User: How does this starting minibinder sit on its target, an ApeI dehydratase-like domain-containing protein from Vibrio?

Target: MVRQLPQIKSIELVNNKAVITLYIQPELKYFSGHFEHFPILPGVAQLDWAIYYASEYFKQSFQLSGMDLIKYQQPVKPGALLTLELLWLSDKNKLQFHYFDHECTYSKGKVKLR

Starting binder: MSEKVEKFRRAFRKVFRRRKDVFKRQGFGDEVIDYLLELMKLIKKEMEKDVEDGEESEEEAIRLLAL

Modelled complex:
């Protein structure tokens, strides 16, 4: 399965926590036609990336099985530089994700993985 | 079933159909599109619960879903 992914600028991985600095390049396919004159990153892409990087950095083949919480608070625009924070709660089989920068939270959620 | 949840469900069906067409025009392969659409269904289910529980207005949930 071929994904469209942001550029990783840095990563700090300690135990079950990953802190990833992402550059959201304007060239991502997600921006074309979403929306004309107002390009924004769809919320589903943010969820997909959180699961993908959790699988990569926590070295498990995760599959989404449920969702406890998802909040989309601010649109992510082309060229954004933001942080994705991932916390794997292994005792509960849950992933917490948080997209933010110094100014605001863009999205956050808690999902059940198996 | 509340009228708010029904309004949200109708809006979701329109957004879902539109998003599938957009993904195709963006050049994603069918396997990726199917996966992303399954993620959308799970997001919809959680947002629908928030609308039903009164934790989110249906208008705000529809706006966020379209994003």
């Amino acid at each position: 399965m071929v994904r469209q992914l942001p550029q990783i600028k840095s990563i700090e991985l300690v135990n079950n926590k990953a802190v990833i600095t992402l550059y959201i390049q304007p060239e991502l396919k997600y921006f074309s036609g979403h929306f004309e004159h107002f390009p924004i990153l769809p919320g589903v892409a943010q969820l997909d990336w959180a699961i993908y990087y959790a699988s990569e950095y926590f070295k498990q083949s995760f599959q989404l099985s449920g969702m406890d919480l998802i909040k989309y608070q601010q649109p992510v625009k082309p060229g954004a530089l933001l942080t994705l924070e991932l916390l794997w709660l292994s005792d509960k089989n849950k992933l917490q994700f948080h997209y933010f920068d110094h100014e605001c939270t863009y999205s956050k959620g808690k999902v059940k993985l198996r | 079933m509340s009228e708010k949840v029904e309004k949200f469900r109708r809006a979701f069906r329109k957004v879902f159909r539109r998003r599938k067409d957009v993904f195709k025009r963006q050049g994603f392969g069918d396997e990726v599109i199917d996966y992303l659409l399954e993620l959308m269904k799970l997001i919809k289910k959680e947002m629908e619960k928030d609308v039903e529980d009164g934790e989110e207005s249906e208008e705000e949930a529809i706006r966020l879903l379209a994003l």

Advisor: Its second helix lies across target V44, L47, D48 and M67. The end of its first helix and the following loop meet target K29, Y30 and S32, while its C-terminal region reaches target H34, I40 and Y72. Structures and outcomes here are all computed, with no affinity measured. Each design is compared with the parent, the best so far.

User: What happens with F28L, L39V and I43V?

Advisor: Binder F28 packs against target Q4, K29 and Y30, while L39 and I43 share target V44 and L47. The predicted loss is large, with no reliable placement. Smaller side chains may underfill these surfaces.

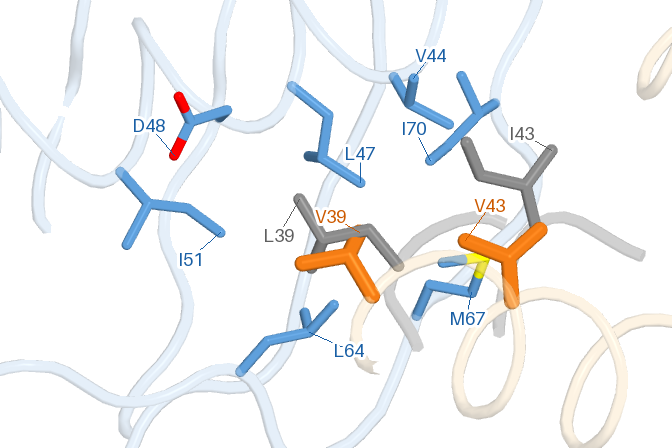
L39V and I43V appear near target V44 and L47, with old side chains gray, new ones orange and target residues blue. These views use one predicted model apiece and draw its polar contacts as dashes; a bond that most other predictions lack is treated as absent in the text.

User: And Q26W?

Advisor: Binder Q26 hydrogen-bonds to the backbone of target K29, Y30 and S32. The design is inferior by the score. Tryptophan reaches target H34 and P42 but drops the Y30 bond, suggesting a poorer match to this backbone.

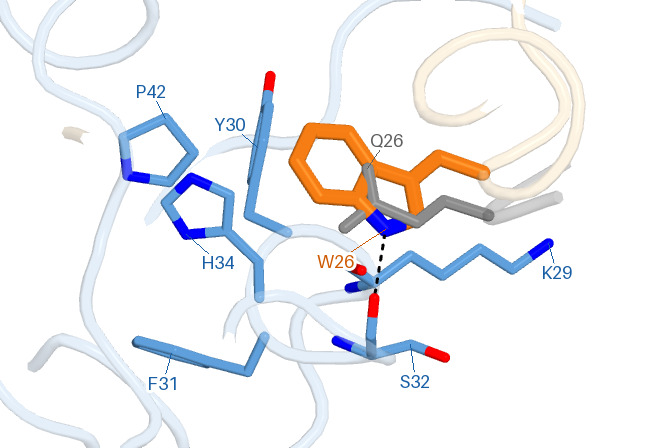
Q26W is shown with target K29, Y30 and S32.

User: What about V22D, G27R and L39Y?

Advisor: Binder V22 grazes target S32 to H34, G27's backbone bonds to target K29, and L39 rests on target V44, L47 and D48. This is computed to be highly unfavorable, leaving the pose uncertain. Tyrosine might crowd the target helix, though any of the substitutions could be responsible.

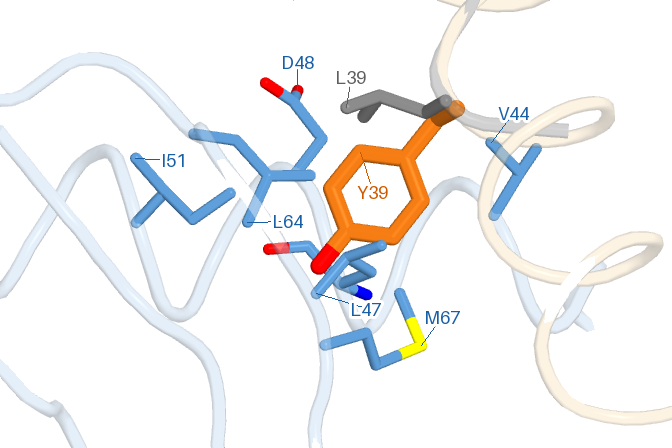
L39Y is overlaid on the parent's pose near target V44 and L47.

User: How does F28E fare?

Advisor: It replaces the ring lying against target K29 and Y30, and is predicted to diminish binding sharply. No dependable pose emerges. A charged carboxylate probably cannot replace that aromatic packing.

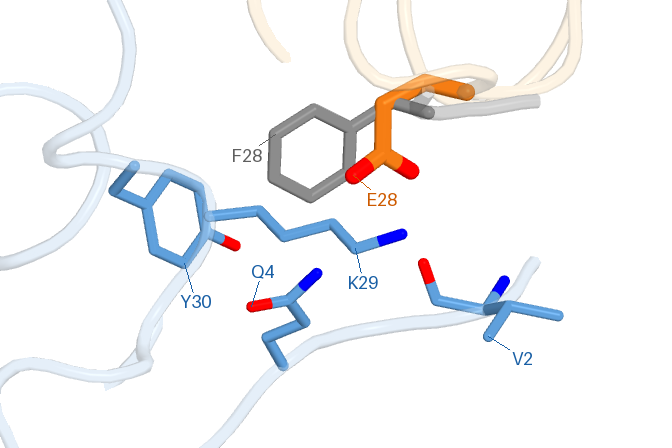
F28E is shown with target Q4, K29 and Y30.

User: And Q26E?

Advisor: This changes the amide bonded to the backbone of target K29, Y30 and S32. It is far inferior by the score. Glutamate holds only target S32, plausibly because it cannot donate hydrogen bonds to backbone carbonyls.

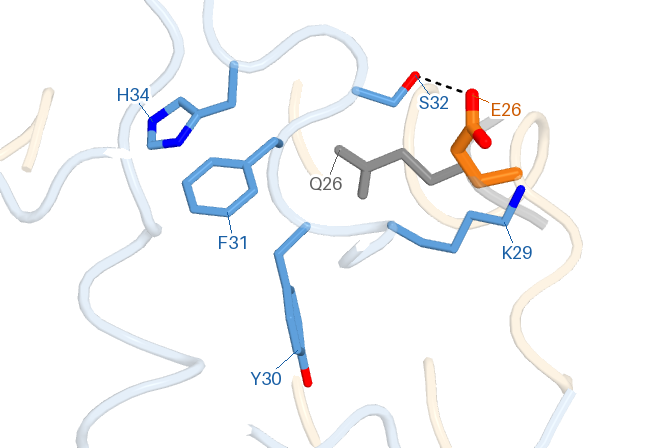
Q26E appears beside target K29, Y30 and S32.

User: What do F28Y, E46Q and L64F do?

Advisor: Binder F28 meets target Y30, E46 touches target M67 and I70, and binder L64 contacts target Y72. A large loss is predicted. Without a trustworthy pose, contacts cannot explain it.

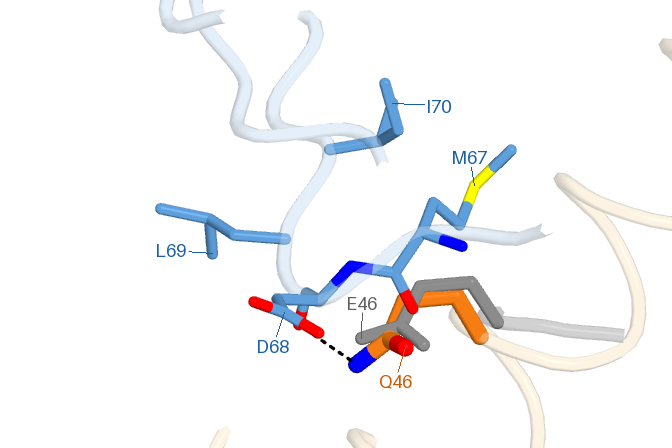
E46Q is shown with target M67 and I70.

User: What about F28H, Y35A and L36E?

Advisor: Besides F28's contact with target Y30, binder Y35 bonds to target D48, and L36 covers target V44 and D48. The combination is computed to be very unfavorable, with no clear placement. It removes nonpolar surface and could put like charges together at target D48.

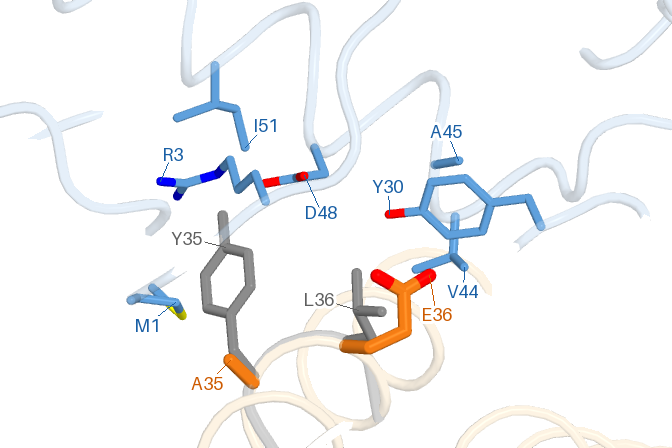
L36E and Y35A are overlaid on the parent's pose near target V44 and D48.

User: And V22I, E31F and A66P?

Advisor: Binder V22 and A66 brush target H34, while E31 touches target M1. The design is much inferior by the score, and its pose is unresolved. Proline may disturb the last helix, but its effect is not isolated.

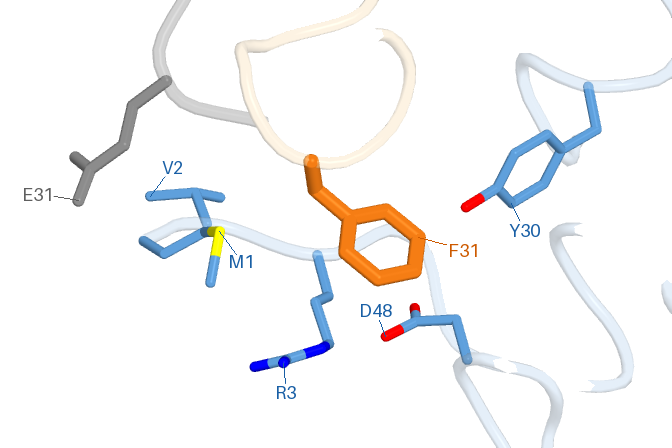
E31F is overlaid on the parent's pose near target M1.

User: How about Y35A, I43R and L67F?

Advisor: Binder Y35 bonds to target D48, I43 sits on target V44, L47 and M67, and L67 contacts target H34 and I40. Binding is predicted to diminish greatly. The pose changes: A35 makes only glancing contacts, R43 finds no stable partner and F67 meets target Y72. Lost packing along the second helix is a plausible cause.

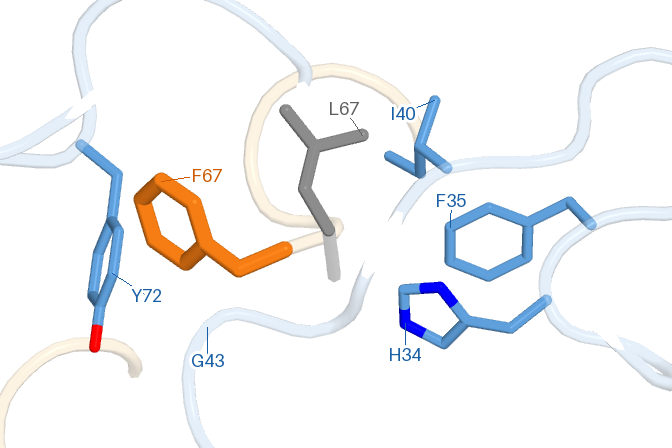
L67F appears with target H34, I40 and Y72.

User: What of G29S, I43E and L67F?

Advisor: Binder G29 has no lasting contact, I43 lies on target V44, L47 and M67, and L67 meets target H34 and I40. This is a predicted gain and becomes the parent. S29 stays free, while E43 packs on target L47 and M67 and hydrogen-bonds to target Y72. F67 lies against target Y72, Q74 and P75, with a backbone bond to target G43. Engaging that tyrosine through both polar and ring contacts may help.

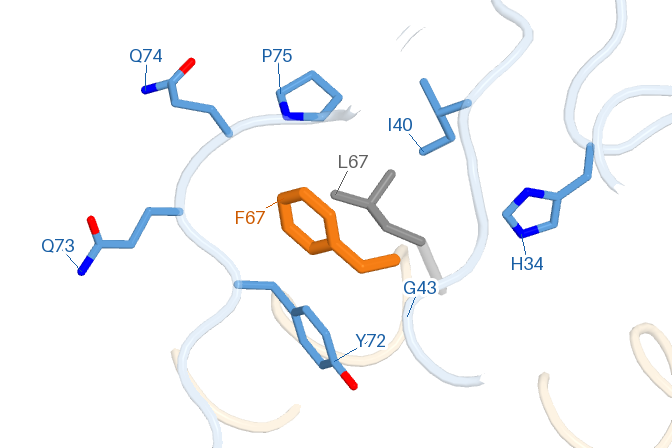
L67F is shown with target G43, Y72, Q74 and P75.

User: And E31I?

Advisor: Binder E31 touches only target M1. The substitution is computed to be strongly unfavorable, with no credible pose. So peripheral a contact does not explain the result.

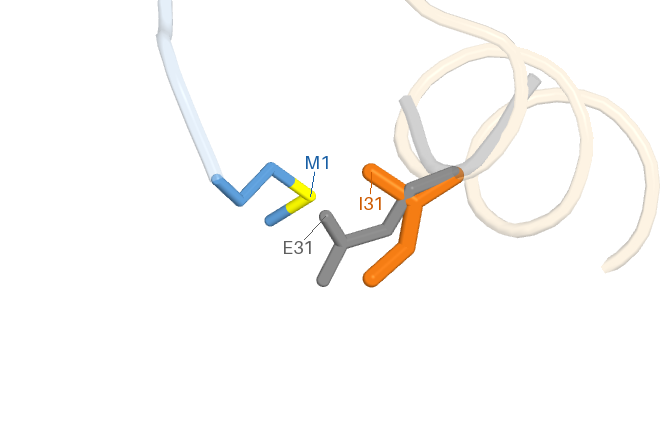
E31I is overlaid on the parent's pose beside target M1.

User: What about E31F, L39I and E43D?

Advisor: Binder E31 meets target M1, L39 covers target V44, L47 and D48, and E43 bonds to target Y72. The predicted loss is large and the placement uncertain. Aspartate may be too short to reach the tyrosine, although the other changes could also matter.

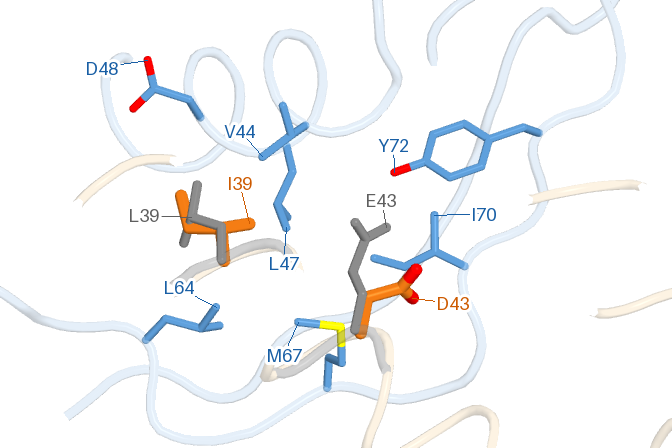
L39I and E43D are overlaid on the parent's pose near target L47 and Y72.

User: How does E46F do?

Advisor: In the parent, E46 lies against target M67 and D68. The design is superior by the score and is carried forward. Phenylalanine extends the contact to target L69 and I70, probably adding nonpolar packing while removing a negative charge beside target D68.

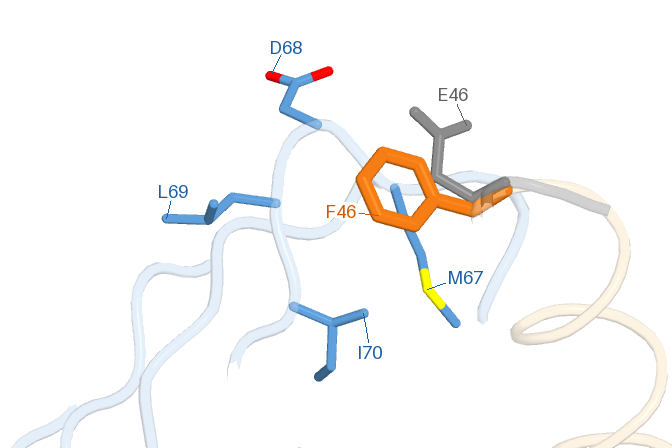
E46F appears along target M67 to I70.

User: And F28M, E56M and F67W?

Advisor: Binder F28 packs on target Q4, K29 and Y30, E56 forms a salt bridge with target K71, and F67 rests on target Y72, Q74 and P75. These are predicted to diminish binding considerably. M28 and W67 keep the same partners, but the salt bridge disappears, as does G27's bond to target K29. Those losses or a poorer fit could contribute.

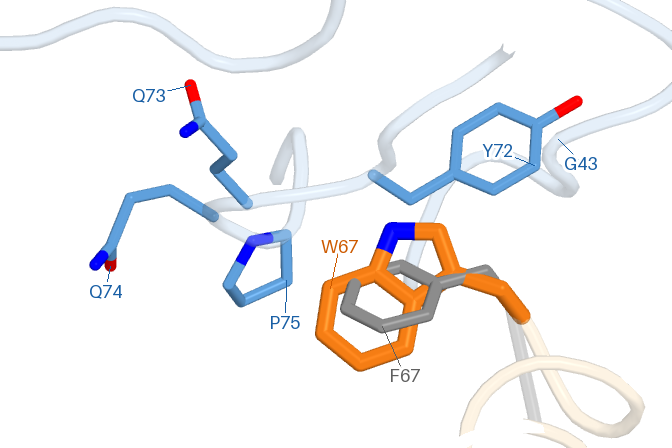
F67W is shown with target Y72, Q74 and P75.

User: What about E43M, R63L and F67L?

Advisor: All these binder residues meet target Y72: E43 by a hydrogen bond, R63 faintly and F67 by packing. The design is inferior by the score. M43 packs on target V44, L47 and M67, L63 lacks a partner, and L67 turns to target F35 and I40. Their collective retreat from the tyrosine may be the cost.

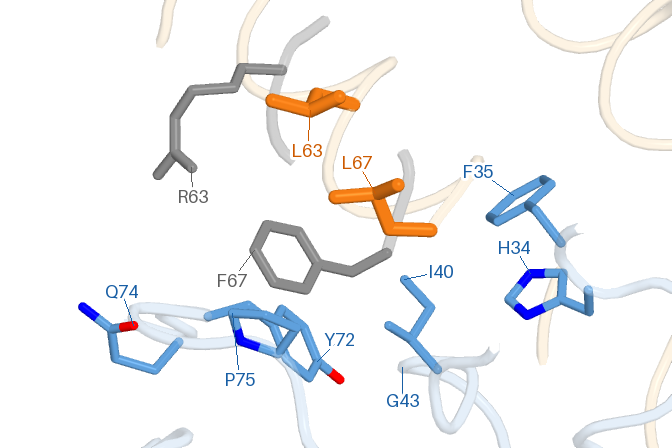
F67L and R63L appear near target F35, I40 and Y72.

User: And V32Y, L42F and L64Q?

Advisor: Binder V32 touches target M1, L42 touches target L64, and the binder's own L64 touches target Y72. Together the substitutions are predicted to boost binding, making this the parent. Y32 hydrogen-bonds to target Y30 and D48, F42 spreads over target L64 to M67, and Q64 bonds to the backbone of target Y72. Broader packing and added hydrogen bonds probably contribute, though their shares are unknown.

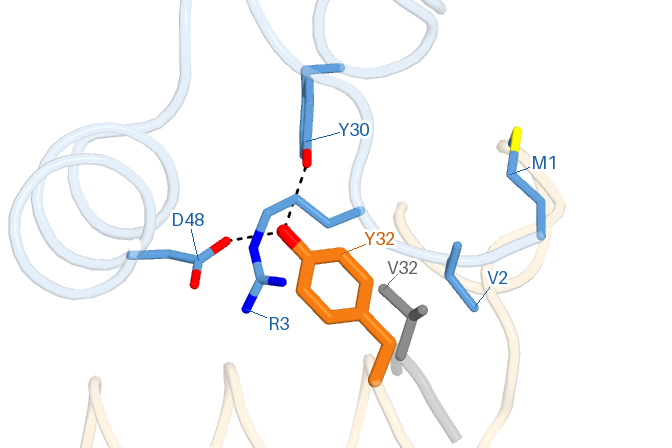
V32Y is shown with target R3, Y30 and D48.

User: What does R19E do?

Advisor: Binder R19 leans on target H34. The score is essentially unchanged, so the parent stays. Glutamate hydrogen-bonds to that histidine, suggesting this position tolerates either charge.

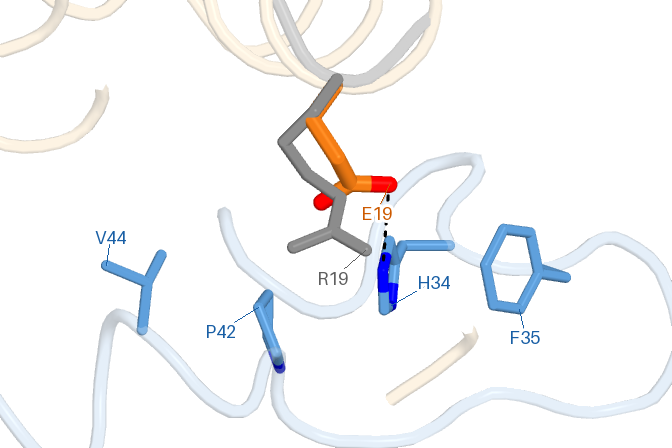
R19E appears beside target H34.

User: How about F46Y, D50K and F67L?

Advisor: Binder F46 covers target M67 to I70, D50 pairs with target K71, and F67 spans target Y72 to P75. The design is comparable by the score and is not adopted. Y46 keeps the same partners, K50 loses the salt bridge, and L67 retains target Y72 and G43. Neither that bridge nor the terminal ring seems essential here.

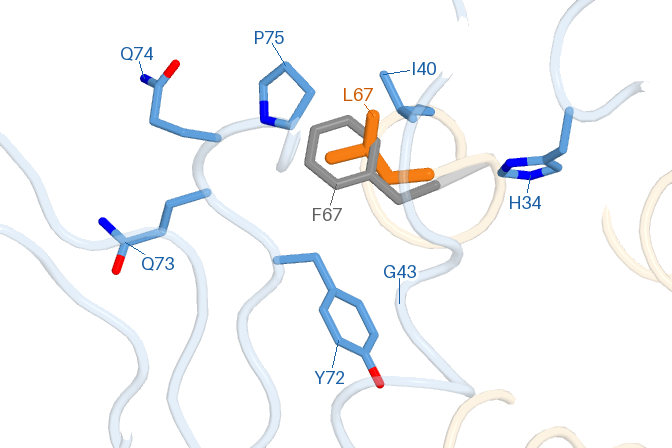
F67L is shown with target G43 and Y72 to P75.

User: And R19Y, Y32G and L39I?

Advisor: Binder R19 touches target H34, Y32 bonds to target Y30 and D48, and L39 contacts target V44, L47, D48 and L64. The result is a predicted loss. Y19 bonds to target H34, but G32 merely skims target V2, and I39 no longer reaches target L64. Losing Y32's hydrogen bonds is a likely contributor.

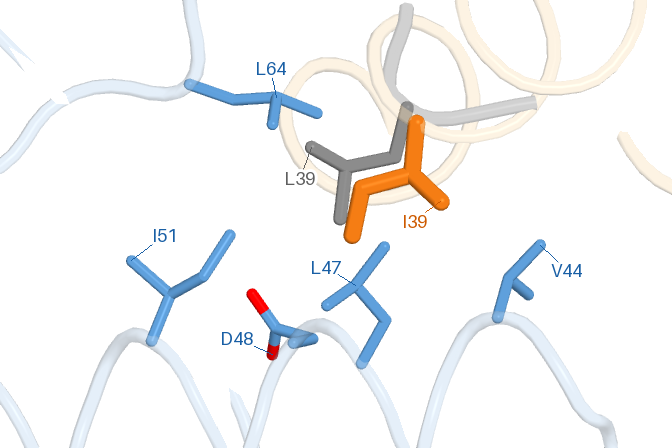
L39I appears with target V44, L47 and L64.

User: Which design is best overall?

Advisor: The one carrying G29S, V32Y, L42F, I43E, E46F, L64Q and L67F. It is far superior to the start by the score, with a confidently predicted interface.

Final binder: MSEKVEKFRRAFRKVFRRRKDVFKRQGFSDEYIDYLLELMKFEKKFMEKDVEDGEESEEEAIRQLAF

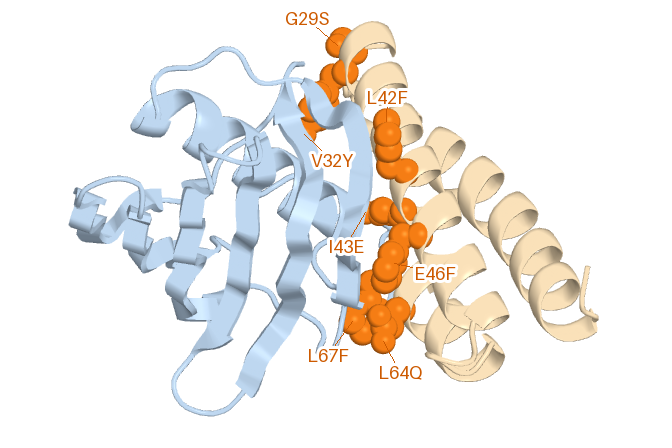
The final complex shows the target in pale blue, the binder in pale orange and the changed side chains as orange spheres.

User: What does this target want from a binder?

Advisor: The predictions favor glutamine at binder position 26 for the backbone of target K29, Y30 and S32, phenylalanine at 28 against target Y30, and an aromatic at 46 over target M67 to I70. Evidence from combined substitutions supports leucines at 36 and 39 on target V44 and D48, tyrosines at 32 and 35 by target D48, and phenylalanine at 42 along target L64 to M67. It also supports surrounding target Y72 with glutamate at 43, glutamine at 64 and a hydrophobic residue at 67.

The predictions disfavor glutamate or tryptophan at binder position 26, glutamate at 28 and isoleucine at 31. Stripping side chains from the second helix's contact face also looks risky, whereas position 19 appears tolerant.